# Side-chain requirements for a nanobody against CsbD

The target site on the general stress protein CsbD from Chitinophaga posed a problem of mixed chemistry. Its largely helical surface interleaves hydrophobic side chains with arginines and lysines, so a binder had to cover nonpolar patches while accommodating the charges beside them. All structures and binding effects described here were inferred by computation rather than observed.

The target sequence was: MKIQLHNWWELKKRLQKRYSHLSEEDLTYEYGKEQELIVRLQKKTGTSHDDMVRIIKSFQVAYLQHELL

The starting nanobody was: EVQLVESGGGLVEAGGSLRLSCVASGLFDSIDVVAWFRQVPGQEREFVSHIIRFVDSTYYADSVKGRFTISRDNAKNAMYLQMNELKPDDTAVYYCAAIRLSPGSDGSLKLYAFWGQGTQVTVSS

Co-folded model of the target and the binder:
């Protein structure tokens, strides 16, 4: 599954709150490197790729309301 | 399909409290996000709060943080919004939503929302 990240700074805060064991290095992201972030988060949380994408998309609902079908 | 019914709206003085309820029927367990939105006529609907099923965590818009509390009762297929310290700016139609994430044809996740009919909250000064 593909993903786009919106409002990375807010998403980062939500990820840190949910996964308090993640380091600052674990939460490093540059535009265009979404898959590197996903793979790193999979390894650090023990979560499948598709589940991690689903979780991240769920965190972003507040910023994606105009995409609701 | 999921069907949602809101209740608990009404008229309340500023500083008061209300508790909104949203009762779901259908396949509630398949829903990824349950949420409250609100809308003032002539404006876009505004995110208020949500619960994310997969991580079971709650989130709030900055405008309501500390005053509103979202919760759920899985046995009753219901969610609630406790609204304290209400302000005239909180006046709106409040909608509960059930949001399913499904893969689209392009391989991305799409957001599909099932909406209640809304309940009016009016906060007088």
């Amino acid at each position: 599954m593909k993903i786009q990240l919106h409002n990375w700074w807010e998403l980062k805060k939500r990820l840190q709150k949910r996964y308090s064991h993640l380091s600052e290095e674990d939460l490093t992201y540059e535009y265009g490197k979404e898959q590197e972030l996903i793979v790193r988060l999979q390894k650090k949380t023990g979560t499948s790729h598709d589940d991690m994408v689903r979780i991240i998309k769920s965190f972003q609902v507040a910023y994606l309301q105009h995409e609701l079908l | 399909e999921v069907q949602l019914v809101e209740s608990g709206g009404g008229l309340v003085e500023a500083g008061g409290s209300l508790r909104l309820s949203c009762v779901a029927s259908g396949l509630f367990d398949s829903i990824d996000v349950v949420a409250w939105f609100r809308q003032v006529p002539g404006q876009e609907r505004e995110f208020v709060s949500h619960i994310i099923r997969f991580v079971d965590s709650t989130y709030y818009a900055d405008s309501v943080k500390g005053r509103f509390t979202i919760s759920r009762d899985n046995a009753k297929n219901a969610m609630y919004l406790q609204m304290n310290e209400l302000k005239p700016d909180d006046t709106a139609v409040y909608y509960c939503a059930a949001i399913r994430l499904s893969p689209g044809s392009d391989g991305s996740l799409k957001l599909y929302a099932f909406w209640g009919q809304g309940t009016q909250v009016t906060v007088s000064s």

Residues are numbered sequentially along each chain, without an antibody numbering scheme. Initially, the binder's CDR2 lay against target Ile55, Ser58 and Phe59, while CDR3 reached from the target's N-terminus across Lys57 to Leu68 and Leu69. In CDR1, Asp32 formed a salt bridge with target Arg54. Each trial altered the best design so far, termed the parent sequence, and was compared with it.

## CDR2 and the neighbouring loops

For Phe54Ile in CDR2, the model expected binding to rise. Phenylalanine had rested against target Asp51 and Ile55; isoleucine kept both and added target Arg54. The pose shifted, and binder Val55 gained a backbone hydrogen bond to target Arg18. A compact, branched side chain may have let the loop settle more closely against the helix. This variant became the parent sequence.

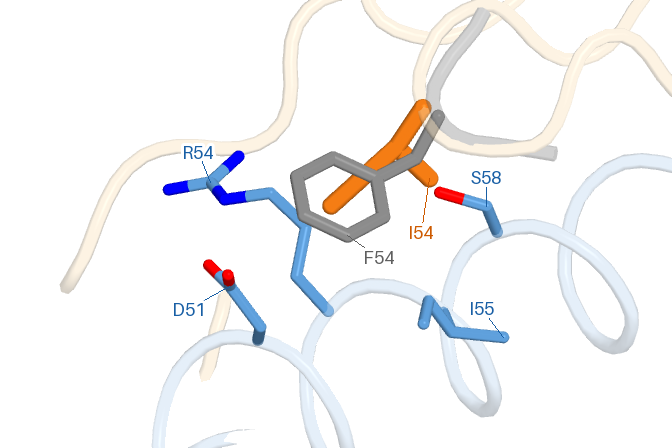
Phe54Ile beside target Asp51, Arg54, Ile55 and Ser58, with the old side chain gray, the new one orange and target residues blue. In every panel, a dashed line is a polar contact in that particular model; the text follows the consensus of the predictions, so the two can differ.

With His50Tyr and Ile52Trp in CDR2 and Gly107Pro in CDR3, the binder was predicted to grip the target far less well, and no reliable complex emerged. His50 had touched target Ala62, Ile52 had covered target Ser58, Phe59 and Ala62, and Gly107 had hydrogen-bonded to the backbone of target Lys2. Tryptophan could have crowded the helix, and proline lacks an amide hydrogen, but the trial separated none of these effects.

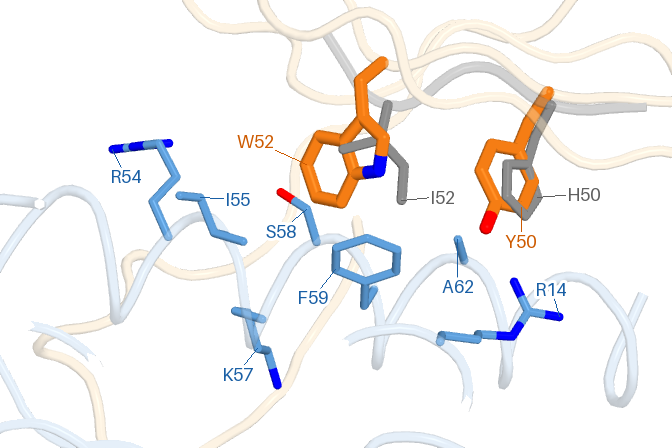
Ile52Trp and His50Tyr laid onto the parent's pose, near target Arg14, Ser58, Phe59 and Ala62.

The CDR1 mutant Asp32Glu was predicted to be affinity-reducing. Glutamate preserved the salt bridge with target Arg54, but binder Leu101 lost contact with target Ser58. Charge alone was apparently insufficient, and the longer, more flexible side chain may have fitted less well.

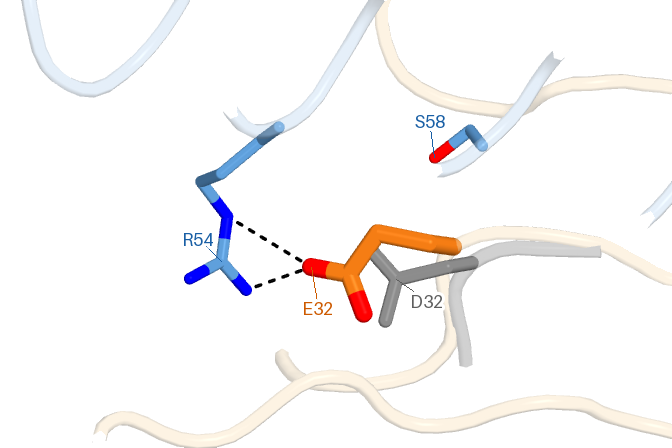
Asp32Glu with target Arg54 and Ser58.

When edited by Asp32Thr, Ile52Asp and Ile54Leu, the binder was expected to bind far less strongly, and it could not be placed with confidence. The changes removed the charge that paired with target Arg54, introduced a carboxylate where isoleucine had met target Phe59, and reshaped the side chain next to target Ile55. Any of them could have contributed.

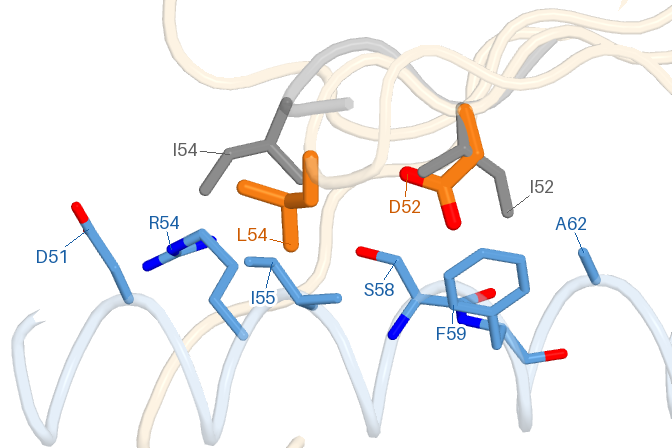
Ile54Leu and Ile52Asp laid onto the parent's pose, beside target Asp51, Arg54, Ile55, Ser58, Phe59 and Ala62.

For Val55Ile in CDR2, modelled binding fell. Valine had touched target Arg18, Ile55 and Phe59, and its backbone had hydrogen-bonded to Arg18. Isoleucine exchanged that arginine for target Ser58 as the pose shifted. Binder Ile54 took over the hydrogen bond, but binder Ile52 and Ser57 both lost target Phe59, suggesting that one extra carbon displaced the loop.

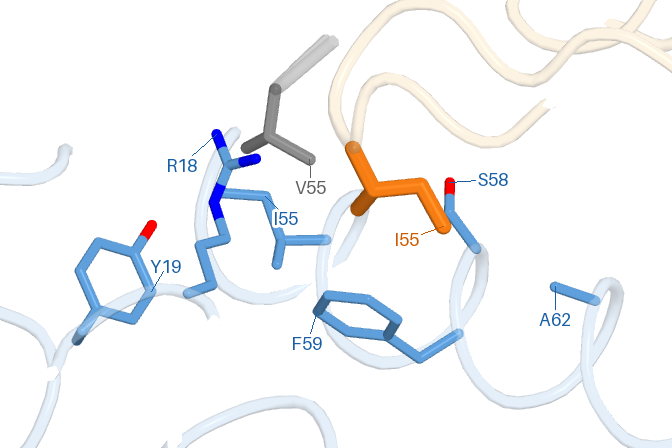
Val55Ile among target Arg18, Ile55, Ser58 and Phe59.

## CDR3 and the target's N-terminus

With Gly107Ala, the binder's predicted grip weakened. The backbone hydrogen bond to target Lys2 disappeared, and alanine merely grazed target Lys57. In the shifted pose, binder Leu109 also lost target Arg54 and Lys57. Glycine permits backbone angles that other residues disfavor, which this loop may have needed.

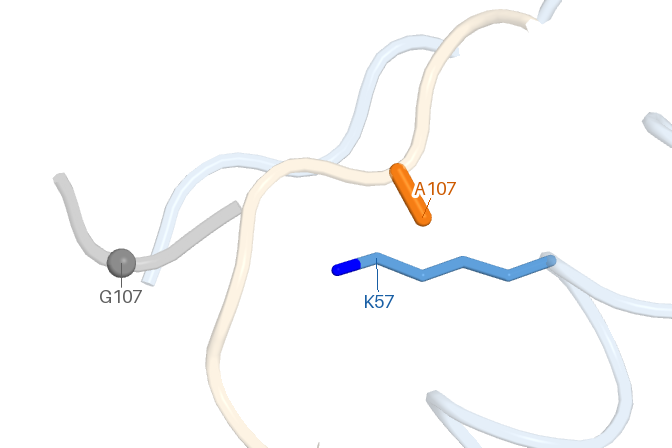
Gly107Ala near target Lys57, with the parent laid onto the new pose.

Leu101Arg was classified as strongly affinity-reducing in the prediction, which gave no dependable binding mode. Leucine had lain against target Lys57 and Ser58, with a backbone hydrogen bond to target Arg54. Arginine brought a long, positive side chain next to two basic residues, so repulsion and lost packing were both plausible causes.

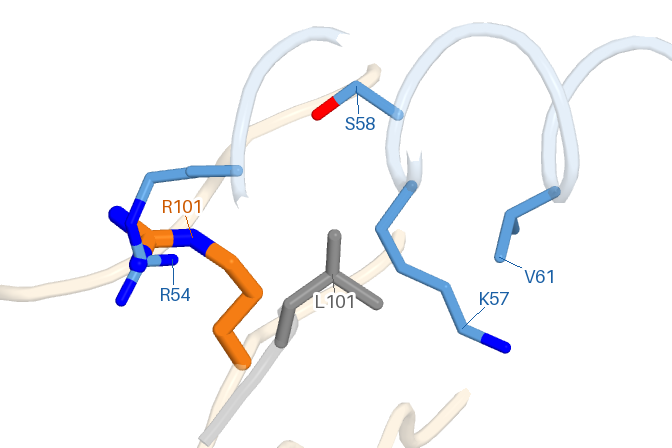
Leu101Arg laid onto the parent's pose, among target Arg54, Lys57, Ser58 and Val61.

Once edited by Leu109Val, the binder was expected to bind less strongly. Leucine had spanned target Met1, Val53, Arg54 and Lys57, whereas valine reached only Lys57. The patch, which included the aliphatic stems of the charged residues, seemed to require leucine's length.

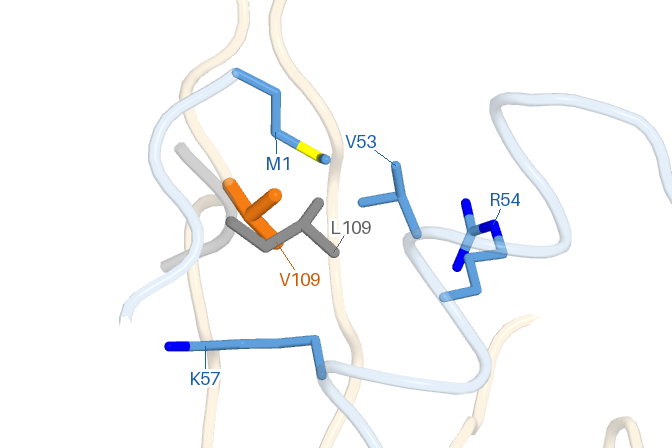
Leu109Val with target Met1, Val53, Arg54 and Lys57.

## The loops along the C-terminal helix

For His50Tyr alone, the model expected binding to hold. Tyrosine kept the contact with target Ala62 and added a hydrogen bond to target Arg14, but binder Ile52 lost target Ala62 and binder Ile54 lost target Arg54. These effects may have cancelled, and the parent sequence was retained. Tyrosine by itself therefore did not explain the earlier triple mutant containing it.

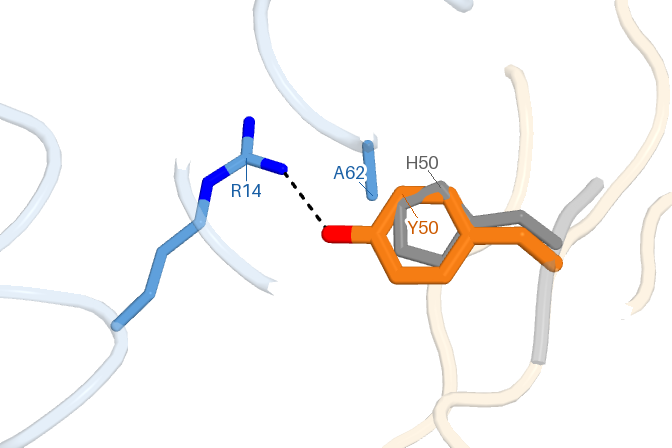
His50Tyr with target Arg14 and Ala62.

With Ile52Thr in CDR2 and Asp106Ser and Leu111Pro in CDR3, the predicted grip was much poorer, and the binder's position became uncertain. Threonine put a hydroxyl where isoleucine had covered target Ser58, Phe59 and Ala62. Asp106 had made no stable contact, while Leu111 had touched target Val61. Polarity at binder position 52 was a possible cause, but it was not isolated.

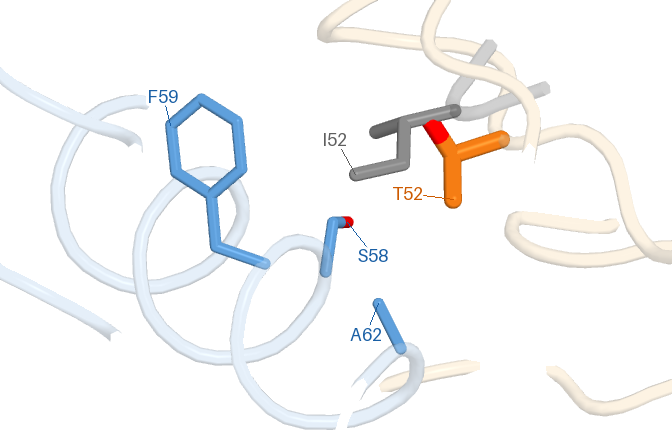
Ile52Thr beside target Ser58, Phe59 and Ala62.

The CDR3 mutant Ile99Pro was computed to be severely affinity-reducing and yielded no trustworthy complex. Isoleucine had rested on target Val61 and Gln65. Proline probably sacrificed that packing and distorted the strand leading into the loop.

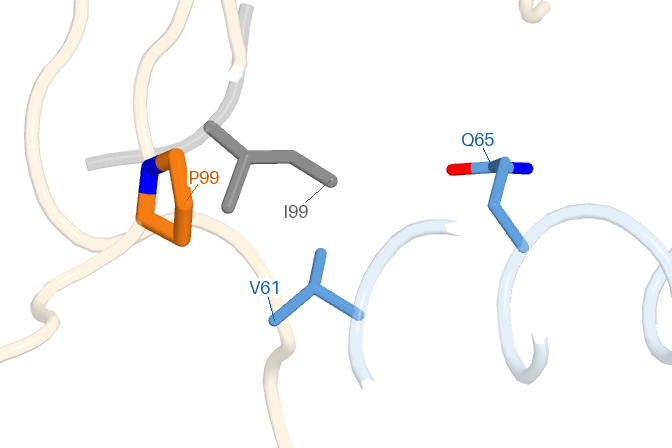
Ile99Pro with target Val61 and Gln65.

When edited by Ile54Thr, Ser57Ala and Asp106Asn, the binder was predicted to bind much less strongly, without a well-defined pose. Threonine offered less nonpolar surface to target Asp51, Arg54 and Ile55. Alanine removed the hydroxyl of a CDR2 residue touching target Phe59, and asparagine neutralized one with no steady partner. Their individual effects remained unresolved.

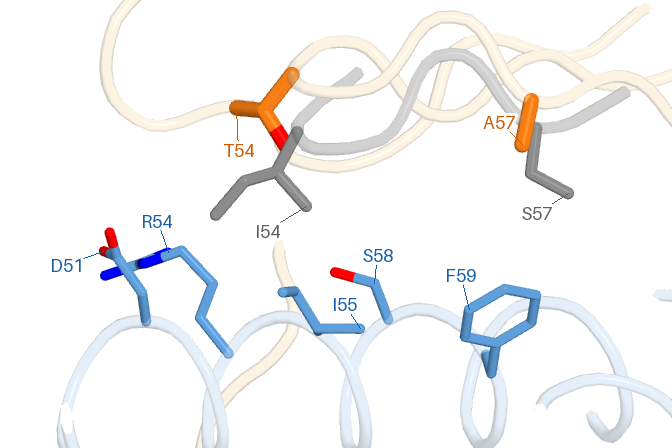
Ile54Thr and Ser57Ala laid onto the parent's pose, near target Asp51, Arg54, Ile55 and Phe59.

For Ile54Tyr, the model expected binding to fall sharply and could not dock the binder reliably. Isoleucine had fitted against target Asp51, Arg54 and Ile55. Since phenylalanine had been accommodated here, albeit less favorably, the added hydroxyl probably compounded the cost of a bulky ring.

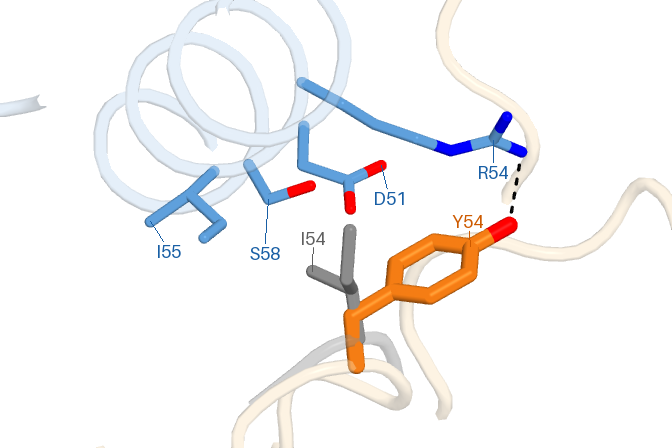
Ile54Tyr beside target Asp51, Arg54, Ile55 and Ser58.

With Ile99Leu, the binder was predicted to grip less well. Leucine kept target Val61 but traded target Gln65 for Leu68. The pose moved, and binder His50 and Ile52 both lost target Ala62. As the two side chains are isomers, the position appeared sensitive to shape, perhaps preferring isoleucine's branch close to the backbone.

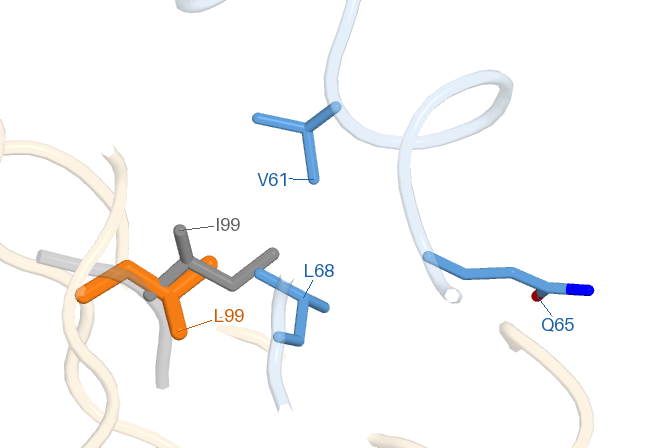
Ile99Leu with target Val61, Gln65 and Leu68.

The CDR2 mutant Ile52Val was predicted to be affinity-enhancing. Valine retained target Ser58 and Phe59 but gave up Ala62. As the binder shifted, its Val33 reached target Val61, its framework Phe47 met target Ala62, and its Arg45 formed a backbone hydrogen bond to target Gln65. Although other contacts were lost, the smaller side chain may have seated the framework better. This variant became the parent sequence.

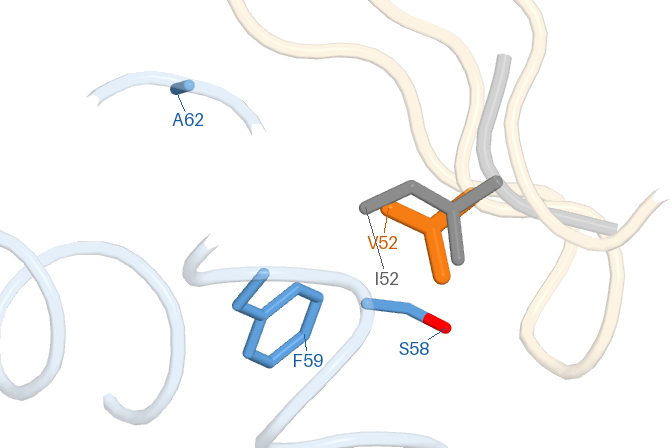
Ile52Val beside target Ser58, Phe59 and Ala62.

## The target's termini and basic side chains

Once edited by Arg53Leu in CDR2 and Pro103Trp and Leu111Pro in CDR3, the binder was expected to bind far more strongly. Pro103 had lacked a steady partner, whereas tryptophan covered target Met1, Ile3, Val53 and Lys57. Leu111 had touched target Lys57, Val61 and Leu68 and hydrogen-bonded to the backbone of target Leu69; proline instead lay against target Leu64, Glu67 and Leu68. Binder position 53 made no stable contact before or after.

The pose shifted, and binder Asp32 now paired with target Lys57. Burial of the tryptophan was an attractive explanation for the gain, but no change was tested alone, and Leu111Pro had also appeared in a much poorer combination. All three were carried into the parent sequence.

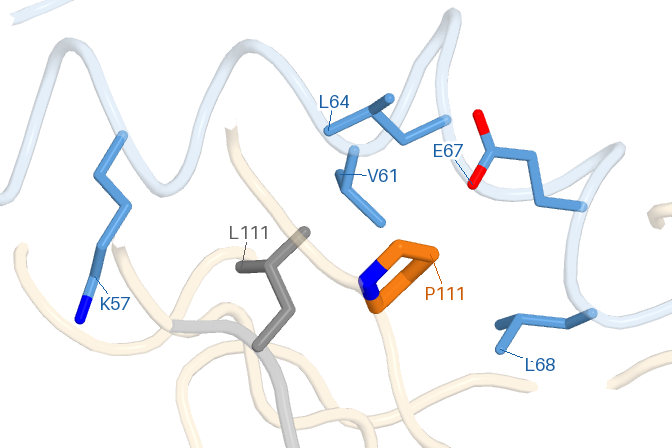
Leu111Pro among target Lys57, Val61, Leu64, Glu67 and Leu68.

For Ser57Thr in CDR2, modelled binding held steady, and the change was not kept. Both side chains only brushed target Arg18, although binder His50 lost its packing against target Arg14. An added methyl group seemed to matter little at this margin.

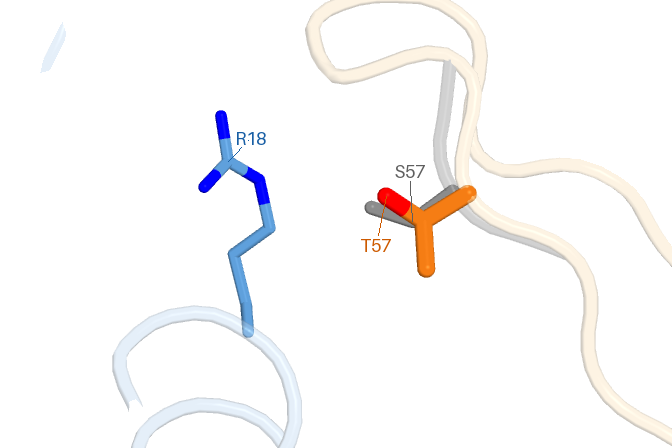
Ser57Thr near target Arg18.

With Asp32Thr alone, the binder's predicted grip was far weaker. The salt bridge with target Lys57 gave way to glancing contacts with target Lys57 and Ser58, and binder His50 and Tyr59 lost their packing against target Arg14 and Lys17, respectively. Together with the glutamate result, this suggested that both the charge and the short reach of aspartate mattered.

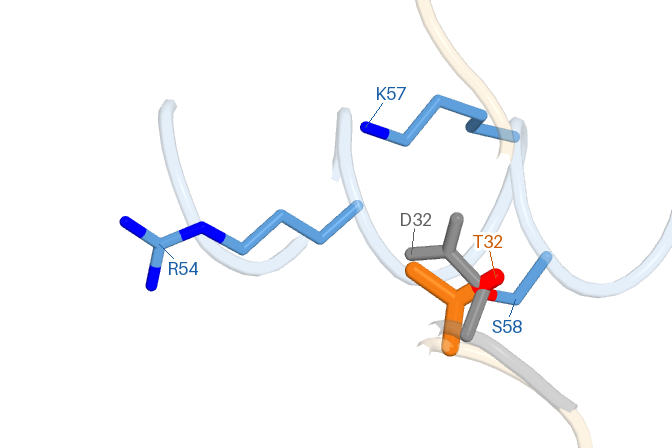
Asp32Thr with target Arg54, Lys57 and Ser58.

The mutant Ser57Glu was computed to be roughly affinity-neutral and was not retained. Where serine had scarcely reached target Arg18, glutamate lay against it and formed a salt bridge, while binder Ile54 lost target Asp51. An exposed ion pair may have done little more than repay its cost in desolvation.

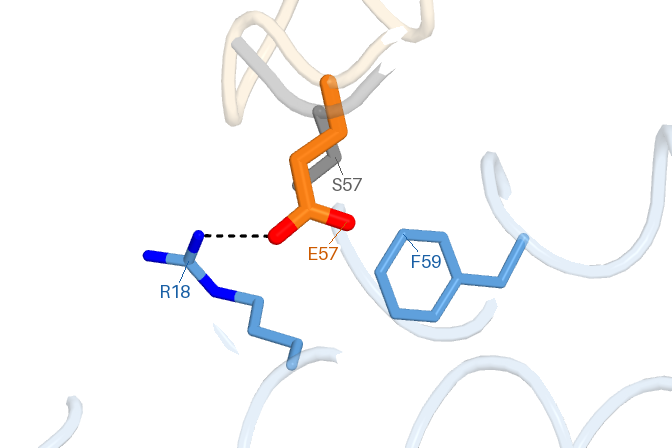
Ser57Glu with target Arg18 and Phe59.

## The interface as a whole

The best design carried Ile52Val, Arg53Leu, Phe54Ile, Pro103Trp and Leu111Pro. It was predicted to bind far better than the starting nanobody, through a confidently modelled interface.

Its sequence was: EVQLVESGGGLVEAGGSLRLSCVASGLFDSIDVVAWFRQVPGQEREFVSHIVLIVDSTYYADSVKGRFTISRDNAKNAMYLQMNELKPDDTAVYYCAAIRLSWGSDGSLKPYAFWGQGTQVTVSS

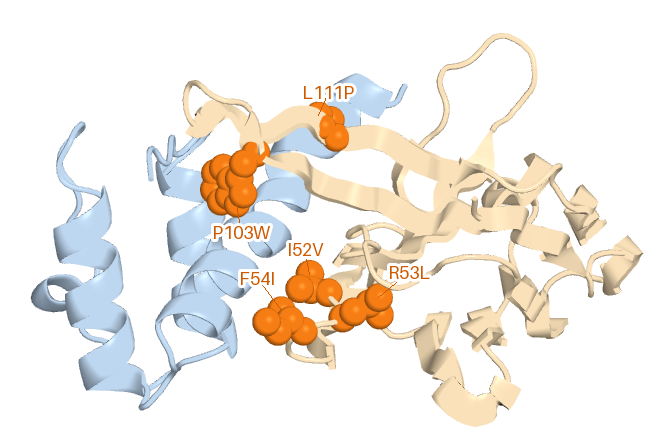
The final complex, with the target pale blue, the binder pale orange and side chains differing from the start shown as orange spheres.

The predictions favored compact, branched hydrophobic residues in CDR2: Val52 against target Ser58 and Phe59, Ile54 against target Asp51, Arg54 and Ile55, and Val55 against target Arg18, Ile55 and Phe59. In CDR1, they favored the short, acidic Asp32, finally paired with target Lys57.

In CDR3, they favored Ile99 over target Val61, the nonpolar Leu101 and Leu109 beside target Lys57, and a flexible Gly107 against the target's N-terminal backbone. Trp103 on the patch around target Met1, Ile3 and Val53, and Pro111 near target Leu64 and Leu68, were supported only as a set with Leu53.

On the binder, the predictions argued against aromatic rings at position 54, extra bulk at 52, 55 or 107, proline or leucine at 99, a positive charge at 101, a shorter side chain at 109, and lengthening or neutralizing Asp32. Positions 50 and 57 tolerated the single changes tried, but new polar bonds there brought no predicted gain. Overall, they favored closely fitted nonpolar side chains around one well-placed salt bridge.